# Antibody Fv variants against a methylguanine methyltransferase domain

The target is 6-O-methylguanine DNA methyltransferase, DNA binding domain protein, from the Terrabacteria group.

Target sequence: MDALMTFDESVYAAVRLIPRGRVATYGQIALLCGNPRASRAVGWALRRNPSPGAEIPCHRVVNREGRLAPAFAFGGPGAQRDLLEAEGVPFFADGRVDLKRCAWYGPKEGGSV

Starting Fv, numbered sequentially along each chain: VH: EVQLVESGGGLVQPGGSLRLSCAASGFTSDRHSTDWVRQAPGKGLEWVASIGEGGIFISYADSVKGRFTISADTSKNTAYLQMNSLRAEDTAVYYCARETVSLRTYWGQGTLVTVSS VL: DIQMTQSPSSLSASVGDRVTITCRASQSIYSHLAWYQQKPGKAPKLLIYSADSLQSGVPSRFSGSRSGTDFTLTISSLQPEDFATYYCQQSFSEWYTFGQGTKVEIK

In silico complex, binder last:
């Protein structure tokens, strides 16, 4: 399996699994891809994504503090926040995602929903 | 055409502080990370710290954690390395490098930091 | 974190020789490896990125390859200007790691 899939492809496969209204950290995606220390490589994979965000929900990935990508990453100021708020993702007043309420830890977290 | 220029190196006593700057120009993309890499006299390359665009990825080598702080000022296209509690083993040429989404890197000329009594 | 074991530490070769330098990663880093050339008094210069992609402006006699966690830099026909120290670097983890370097001397 992993011998036939690039790291970027494994990242995109994992990110597609993040449910609407939930977010994952770069480190959580790295863990799902088999290497928890590869969060920077996850970040680069998402930056290289050639598809619009609708096909691969890259907007649902945030850093370990719940911080969003820079404003230009999703087409302008507030774009990632707008996408996440439309999905019901809660934020603190300082603009960070409230990870305790919406963090997703992978398919094994319980797929009964 | 692309250029990275380090500054702020010099001679400092153990326990002292310095702030290095890395000014970038000529780059066409905002998607990057800036890294500090050092090389002690006669030694190999050692990665020190990284900061991604917008400051969302910050990481440090274990040898400098708690003593060094990397930051960036997007309006000046400049990254900084604040070095506190300097030790003799921090003596090195400090390079800044910029990594782009294609994993290509661009390097500055380096700035010398000497920590001695 | 990820250790990069580079070999040899130094070598001597004649102009025209094929030169091979290897790095071994302590765990999978996929193709997230770069090769650098550094001449005395100069900043490192990127030769190969993503394990096997040649950087713009680098002569085609340089090539990189990967087999699992083993990575190789090859200079197919050594030239006098190739006297330098060569480093590998992994960029897979949040913590970059360089190999110890290989000094290439031309006889």
């Amino acid at each position: 399996m992993d011998a036939l899939m690039t790291f970027d492809e494994s990242v995109y496969a994992a990110v597609r699994l993040i449910p609407r209204g939930r977010v994952a950290t770069y480190g959580q995606i790295a863990l799902l891809c088999g290497n928890p220390r590869a969060s920077r490589a996850v970040g680069w994979a998402l930056r290289r994504n050639p598809s619009p965000g609708a096909e691969i929900p890259c907007h649902r990935v945030v850093n370990r503090e719940g911080r969003l990508a820079p404003a230009f990453a999703f087409g302008g100021p507030g774009a990632q926040r707008d996408l996440l708020e439309a999905e019901g993702v809660p934020f603190f007043a300082d603009g960070r995602v409230d990870l305790k309420r919406c963090a997703w830890y992978g398919p094994k977290e319980g797929g009964s929903v | 055409e692309v250029q990275l220029v380090e500054s702020g190196g010099g001679l400092v006593q153990p326990g002292g502080s310095l702030r290095l700057s890395c000014a970038a120009s000529g780059f066409t993309s905002d998607r990057h990370s800036t890294d500090w890499v050092r090389q002690a006299p006669g030694k190999g390359l050692e990665w020190v710290a990284s900061i991604g665009e917008g400051g969302i990825f910050i990481s440090y080598a274990d040898s400098v954690k708690g003593r060094f702080t990397i930051s960036a000022d997007t309006s000046k296209n400049t990254a900084y390395l604040q070095m506190n509690s300097l030790r003799a083993e921090d003596t090195a040429v400090y390079y800044c490098a910029r990594e782009t989404v294609s994993l290509r890197t661009y390097w500055g000329q380096g700035t010398l930091v000497t920590v001695s009594s | 974190d990820i250790q990069m074991t580079q070999s040899p530490s130094s070598l001597s070769a004649s102009v025209g020789d094929r030169v091979t330098i290897t790095c071994r990663a302590s765990q999978s880093i996929y193709s997230h490896l770069a090769w650098y050339q550094q001449k005395p008094g100069k900043a490192p210069k990127l030769l190969i990125y993503s394990a096997d992609s040649l950087q713009s402006g680098v002569p085609s006699r340089f090539s990189g390859s990967r087999s699992g966690t083993d990575f190789t830099l090859t200079i197919s026909s050594l030239q006098p200007e190739d006297f330098a120290t060569y480093y590998c670097q992994q960029s897979f983890s949040e913590w970059y790691t360089f190999g110890q370097g290989t000094k290439v001397e031309i006889k």

All structures and outcomes here come from computational predictions of the complex, not from measurements.

## 1. Light-chain Q27->M

Light-chain Q27->M, in CDR-L1, performs on a par with the starting design in silico. The glutamine has no consistent contact, and the methionine only grazes target N35 and R37, probably too lightly to matter. The starting design remains the parent.

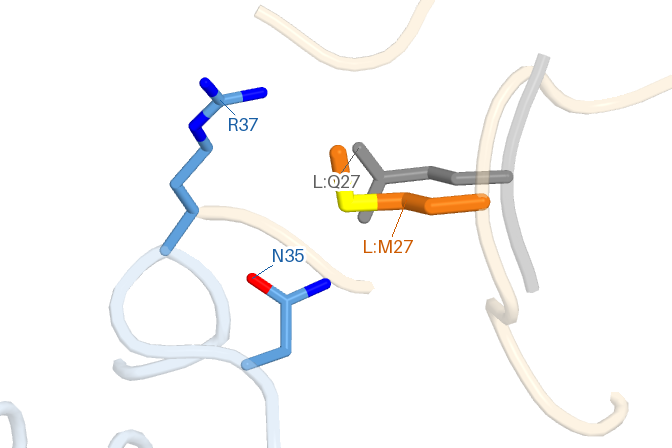
Light-chain Q27->M near target N35 and R37, with the old side chain in gray, the new one in orange and target residues in blue. Here and below, any dashes link polar atoms that lie close in one sampled model; some don't hold up in repeat predictions, and the text doesn't count them.

## 2. Light-chain Y30->H

With light-chain Y30->H in CDR-L1, the candidate is less likely to bind than the parent, by the model. The tyrosine rests against target F7, whereas the histidine variant cannot be placed with confidence. A smaller, more polar ring may be a poorer partner for F7, but there are no reliable contacts to confirm this. Y30 stays.

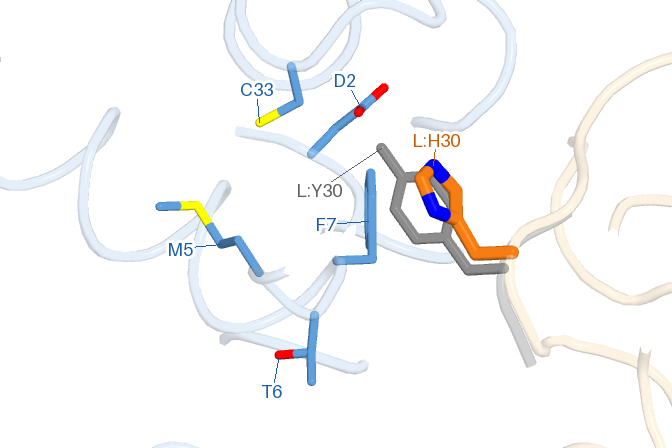
Light-chain Y30->H, overlaid on the parent's pose, with target D2, M5, T6, F7 and C33.

## 3. Light-chain E94->D

Light-chain E94->D, in CDR-L3, outperforms the parent in silico by a wide margin. The glutamate offers only a backbone-to-backbone hydrogen bond with target R37. Aspartate keeps that bond, nestles against target R37, A38 and S39, and hydrogen-bonds to the backbone of S39 and R40.

Here a target loop runs into a helix, where backbone NH groups are typically free, and the shorter side chain probably holds its carboxylate at a suitable distance to meet them. Elsewhere, heavy-chain E99 gains a hydrogen bond to target W44, and heavy-chain E53 loses contact with target F72. This candidate becomes the parent.

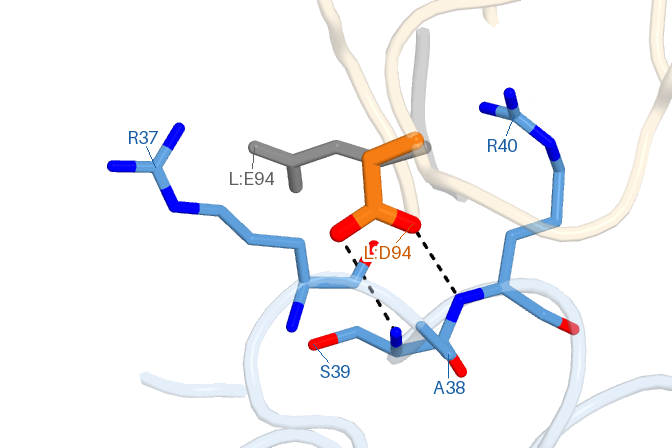
Light-chain E94->D with target R37, A38, S39 and R40.

## 4. Heavy-chain F57->L

Heavy-chain F57->L, in CDR-H2, leaves the modelled likelihood of binding about the same. Phenylalanine lies across target Y26, S39, R40 and G43, while leucine reaches only Y26. Heavy-chain E53 regains target F72, heavy-chain I56 loses target R67, and heavy-chain E99 trades its hydrogen bond to target W44 for a packing contact. These shifts may roughly cancel, and the parent keeps F57.

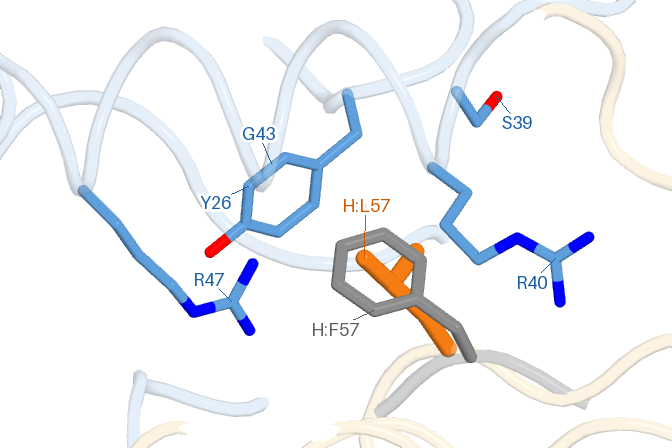
Heavy-chain F57->L with target Y26, S39, R40, G43 and R47.

## 5. Heavy-chain S33->T

The CDR-H1 mutation heavy-chain S33->T underperforms in silico. Both residues merely brush target R40 and W44, so the local contacts do not explain the drop. However, heavy-chain E53 no longer packs against target R47, and heavy-chain I56 loses target R67 and A69, which suggests that the added methyl group nudges the neighboring CDR-H2. The mutation is dropped.

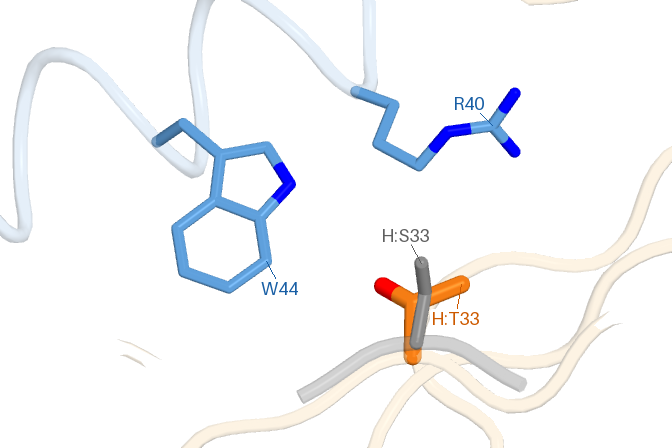
Heavy-chain S33->T beside target R40 and W44.

## 6. Heavy-chain G52->F

By the model, heavy-chain G52->F in CDR-H2 makes the Fv more likely to bind. Glycine makes no lasting contact, whereas the phenyl ring settles on target R40, G43 and W44. Because G43 has no side chain, the ring plausibly fills a hollow in the helix surface between larger residues. Heavy-chain E99 also gains a salt bridge to target R40, while heavy-chain F57 and I56 give up target G43 and R67, respectively. The mutation is carried forward.

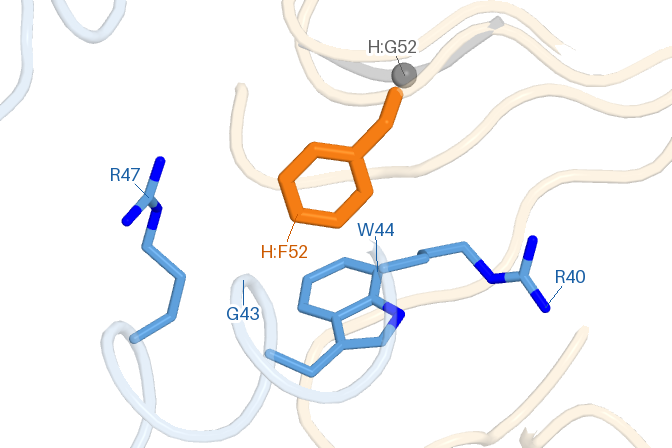
Heavy-chain G52->F with target R40, G43, W44 and R47.

## 7. Heavy-chain E53->P

Heavy-chain E53->P, also in CDR-H2, comes out about level with the parent in silico. Glutamate touches target R47 and P70 and forms a salt bridge with R47. Proline has no charge to offer and instead leans on target W44 and R47. Heavy-chain S33 gains a hydrogen bond to target R40, while heavy-chain R31 and I56 lose packing with target R47 and P70, respectively. The new contacts seem to offset the lost ones, and the parent is unchanged.

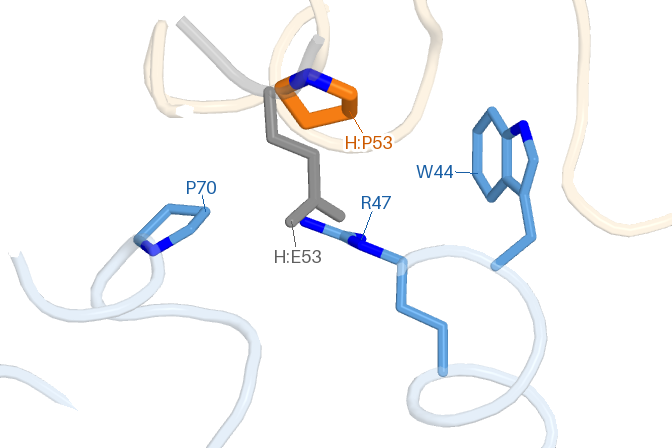
Heavy-chain E53->P with target W44, R47 and P70.

## 8. Heavy-chain I56->A

The candidate carrying heavy-chain I56->A in CDR-H2 underperforms the parent in silico. Isoleucine fits against target Y26, A69 and P70, and its backbone hydrogen-bonds to target N63. Alanine retains only the backbone bond, so the loss of nonpolar contact is the likely cost. I56 is retained.

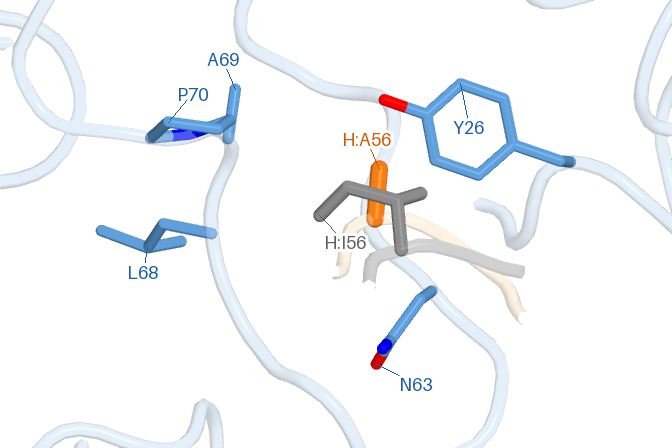
Heavy-chain I56->A with target Y26, N63, L68, A69 and P70.

## 9. Light-chain Y30->F

Light-chain Y30->F gives a candidate about as likely to bind as the parent, by the model. Either ring sits against target T6 and F7, so the hydroxyl appears dispensable. Taken with the histidine result, this suggests that the position depends on a six-membered aromatic ring. The parent keeps its tyrosine.

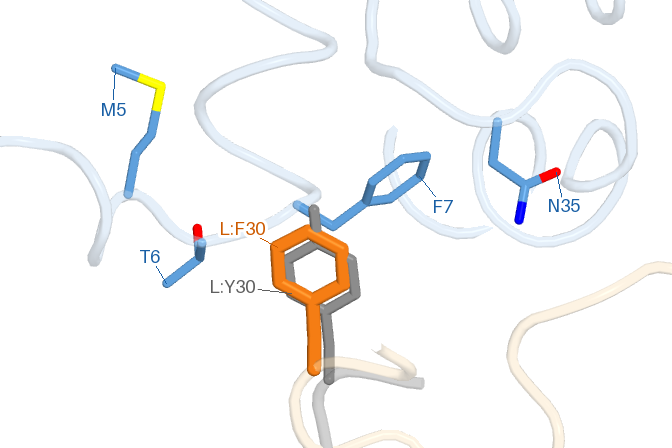
Light-chain Y30->F with target M5, T6, F7 and N35.

## 10. Heavy-chain T100->V

In CDR-H3, heavy-chain T100->V makes no appreciable difference in silico. Threonine and valine are similar in shape, and each only skims target W44. The salt bridge from heavy-chain E99 to target R40 disappears without evident cost, hinting that it contributes little. The mutation is not kept.

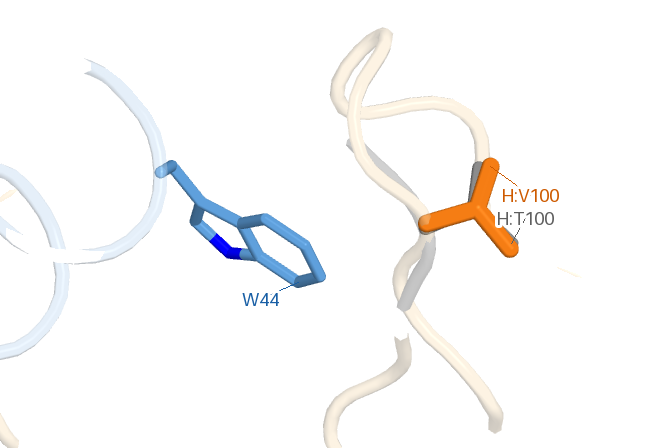
Heavy-chain T100->V beside target W44.

## 11. Heavy-chain F52->I

Heavy-chain F52->I makes binding less likely, by the model. Where phenylalanine spans target R40, G43 and W44, isoleucine meets only R40, and heavy-chain L103 also loses contact with W44. A shorter, branched side chain apparently cannot cover this helix face as a flat ring does. F52 stays.

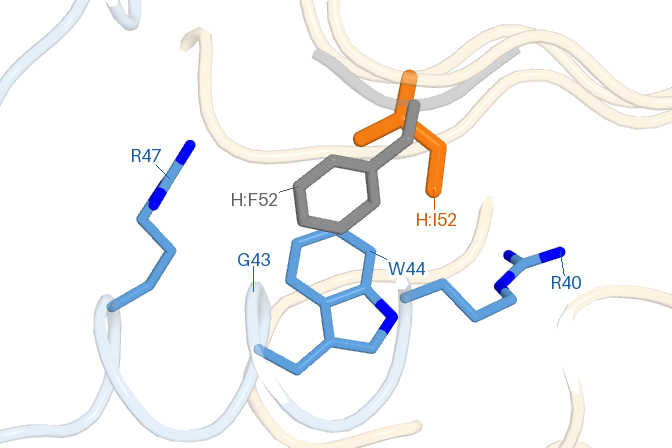
Heavy-chain F52->I with target R40, G43, W44 and R47.

## 12. Heavy-chain F57->L

Heavy-chain F57->L, now made alongside heavy-chain F52, outperforms the parent in silico. Both side chains contact target Y26, S39 and R40, and the salt bridge from heavy-chain E99 to target R40 is lost, so the contacts alone do not account for the gain.

In candidate 4, the same mutation is neutral and leucine reaches only Y26. With F52 covering target G43, a smaller residue at position 57 may fit more comfortably than another ring. This candidate becomes the parent.

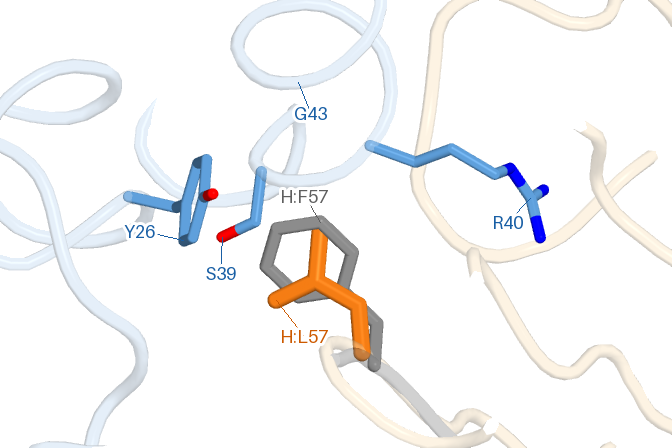
Heavy-chain F57->L with target Y26, S39, R40 and G43.

## 13. Light-chain D94->S

With light-chain D94->S, the Fv underperforms in silico. Serine preserves the hydrogen bonds to target R37 and R40, but loses the bond to the S39 backbone and the close fit along R37, A38 and S39. A hydroxyl probably caps the start of the helix less fully than aspartate's carboxylate. Target R37 gains a salt bridge with light-chain D1 and a contact with light-chain S93, which evidently do not compensate. D94 is retained.

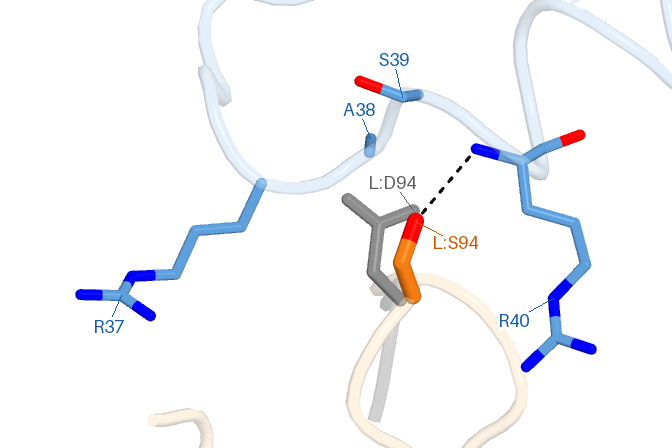
Light-chain D94->S with target R37, A38, S39 and R40.

## 14. Heavy-chain R31->D

Reversing a CDR-H1 charge with heavy-chain R31->D leaves the candidate roughly tied with the parent in silico. Arginine lies against target R47 and F72 and hydrogen-bonds to the R47 backbone. Aspartate replaces all of this with a salt bridge to R47, while heavy-chain I56 leaves target P70 and picks up packing with N63, R67 and L68. Pairing the charges seems worth about as much as the contacts surrendered. The parent keeps R31.

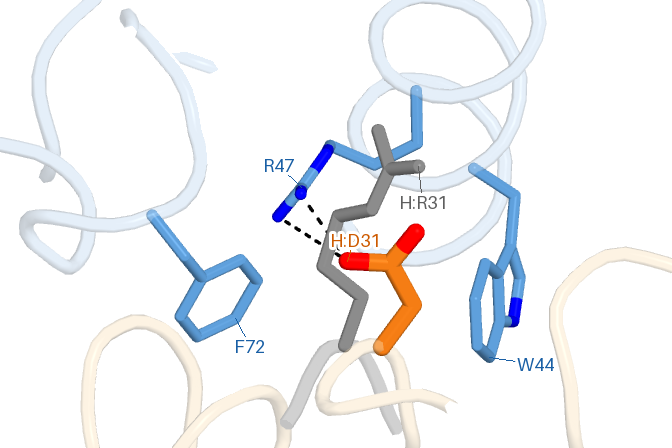
Heavy-chain R31->D with target W44, R47 and F72.

## 15. Light-chain S93->W

By the model, light-chain S93->W in CDR-L3 has little effect on the likelihood of binding. Serine scarcely reaches target R37 and R40, whereas tryptophan spreads over target N35, R37 and A38 and makes a backbone hydrogen bond to R40. Light-chain Y30 also gains a hydrogen bond to N35. Against that, heavy-chain L103 loses target W44 and light-chain D94 loses the bond from its own backbone to R40, which may cancel the benefit. The mutation is set aside.

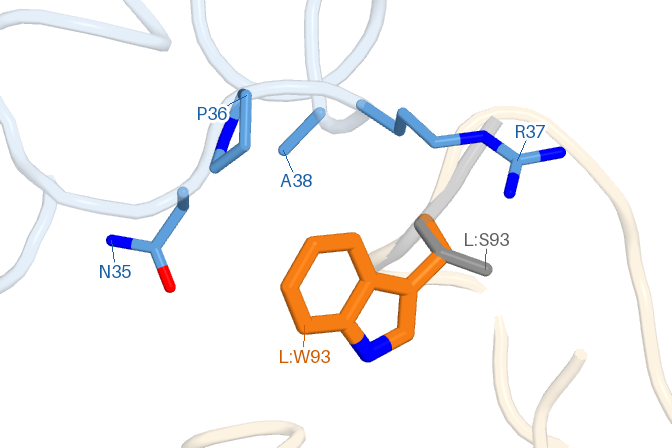
Light-chain S93->W with target N35, P36, R37 and A38.

## 16. Heavy-chain F52->R

Heavy-chain F52->R underperforms the parent severely in silico. Like phenylalanine, arginine lies against target G43 and W44, but it exchanges packing with target R40 for hydrogen bonds to the R40 and G43 backbones. It also brings a positive charge close to target R47, and that repulsion is a likely cause of the drop.

Elsewhere, target R40 gains a hydrogen bond with heavy-chain S33 but loses its contact with heavy-chain L57 and its bond to the light-chain D94 backbone. Heavy-chain I56 adds packing with target N63 and L68, and heavy-chain R31 loses target F72. The parent stands.

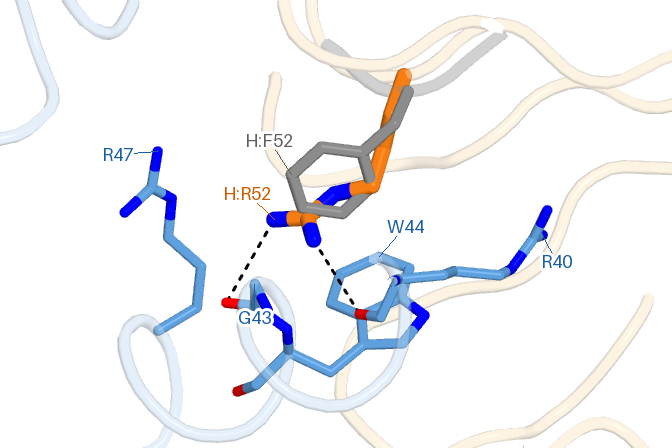
Heavy-chain F52->R with target R40, G43, W44 and R47.

## The top-ranked design

Candidate 12 ranks highest, combining light-chain E94->D with heavy-chain G52->F and F57->L. By the model, it is far more likely to bind than the starting design, and its interface is predicted with confidence.

Final Fv: VH: EVQLVESGGGLVQPGGSLRLSCAASGFTSDRHSTDWVRQAPGKGLEWVASIFEGGILISYADSVKGRFTISADTSKNTAYLQMNSLRAEDTAVYYCARETVSLRTYWGQGTLVTVSS VL: DIQMTQSPSSLSASVGDRVTITCRASQSIYSHLAWYQQKPGKAPKLLIYSADSLQSGVPSRFSGSRSGTDFTLTISSLQPEDFATYYCQQSFSDWYTFGQGTKVEIK

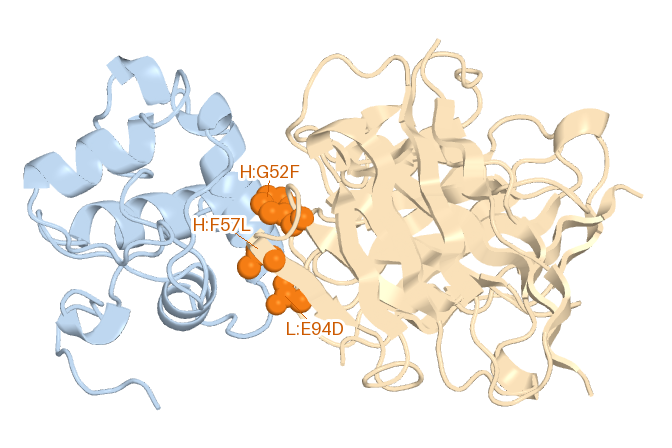
The whole final complex, with the target in pale blue, the Fv in pale orange and the side chains that differ from the start as orange spheres.

## What this target wants from a binder

The predictions favor close coverage of the target helix bearing R40, G43, W44 and R47. At its start, light-chain 94 does best with aspartate, ahead of the longer glutamate and the uncharged serine. Along its face, they favor phenylalanine at heavy-chain 52 and, with that ring present, leucine at heavy-chain 57. On the flanks, they favor nonpolar bulk at heavy-chain 56, against target Y26, A69 and P70, and tyrosine or phenylalanine at light-chain 30, against target T6 and F7.

Heavy-chain E99, V101 and L103 also contact target W44, and light-chain F92 sits among target F7, N35, A38 and A41, though no candidate varies these positions. A salt bridge to target R47 from heavy-chain 31 or 53 does no better than the packing alternatives tried.

The modelled outcomes argue most strongly against arginine at heavy-chain 52, close to target R47. They also disfavor isoleucine there, alanine at heavy-chain 56, threonine at heavy-chain 33 and, with less structural support, histidine at light-chain 30.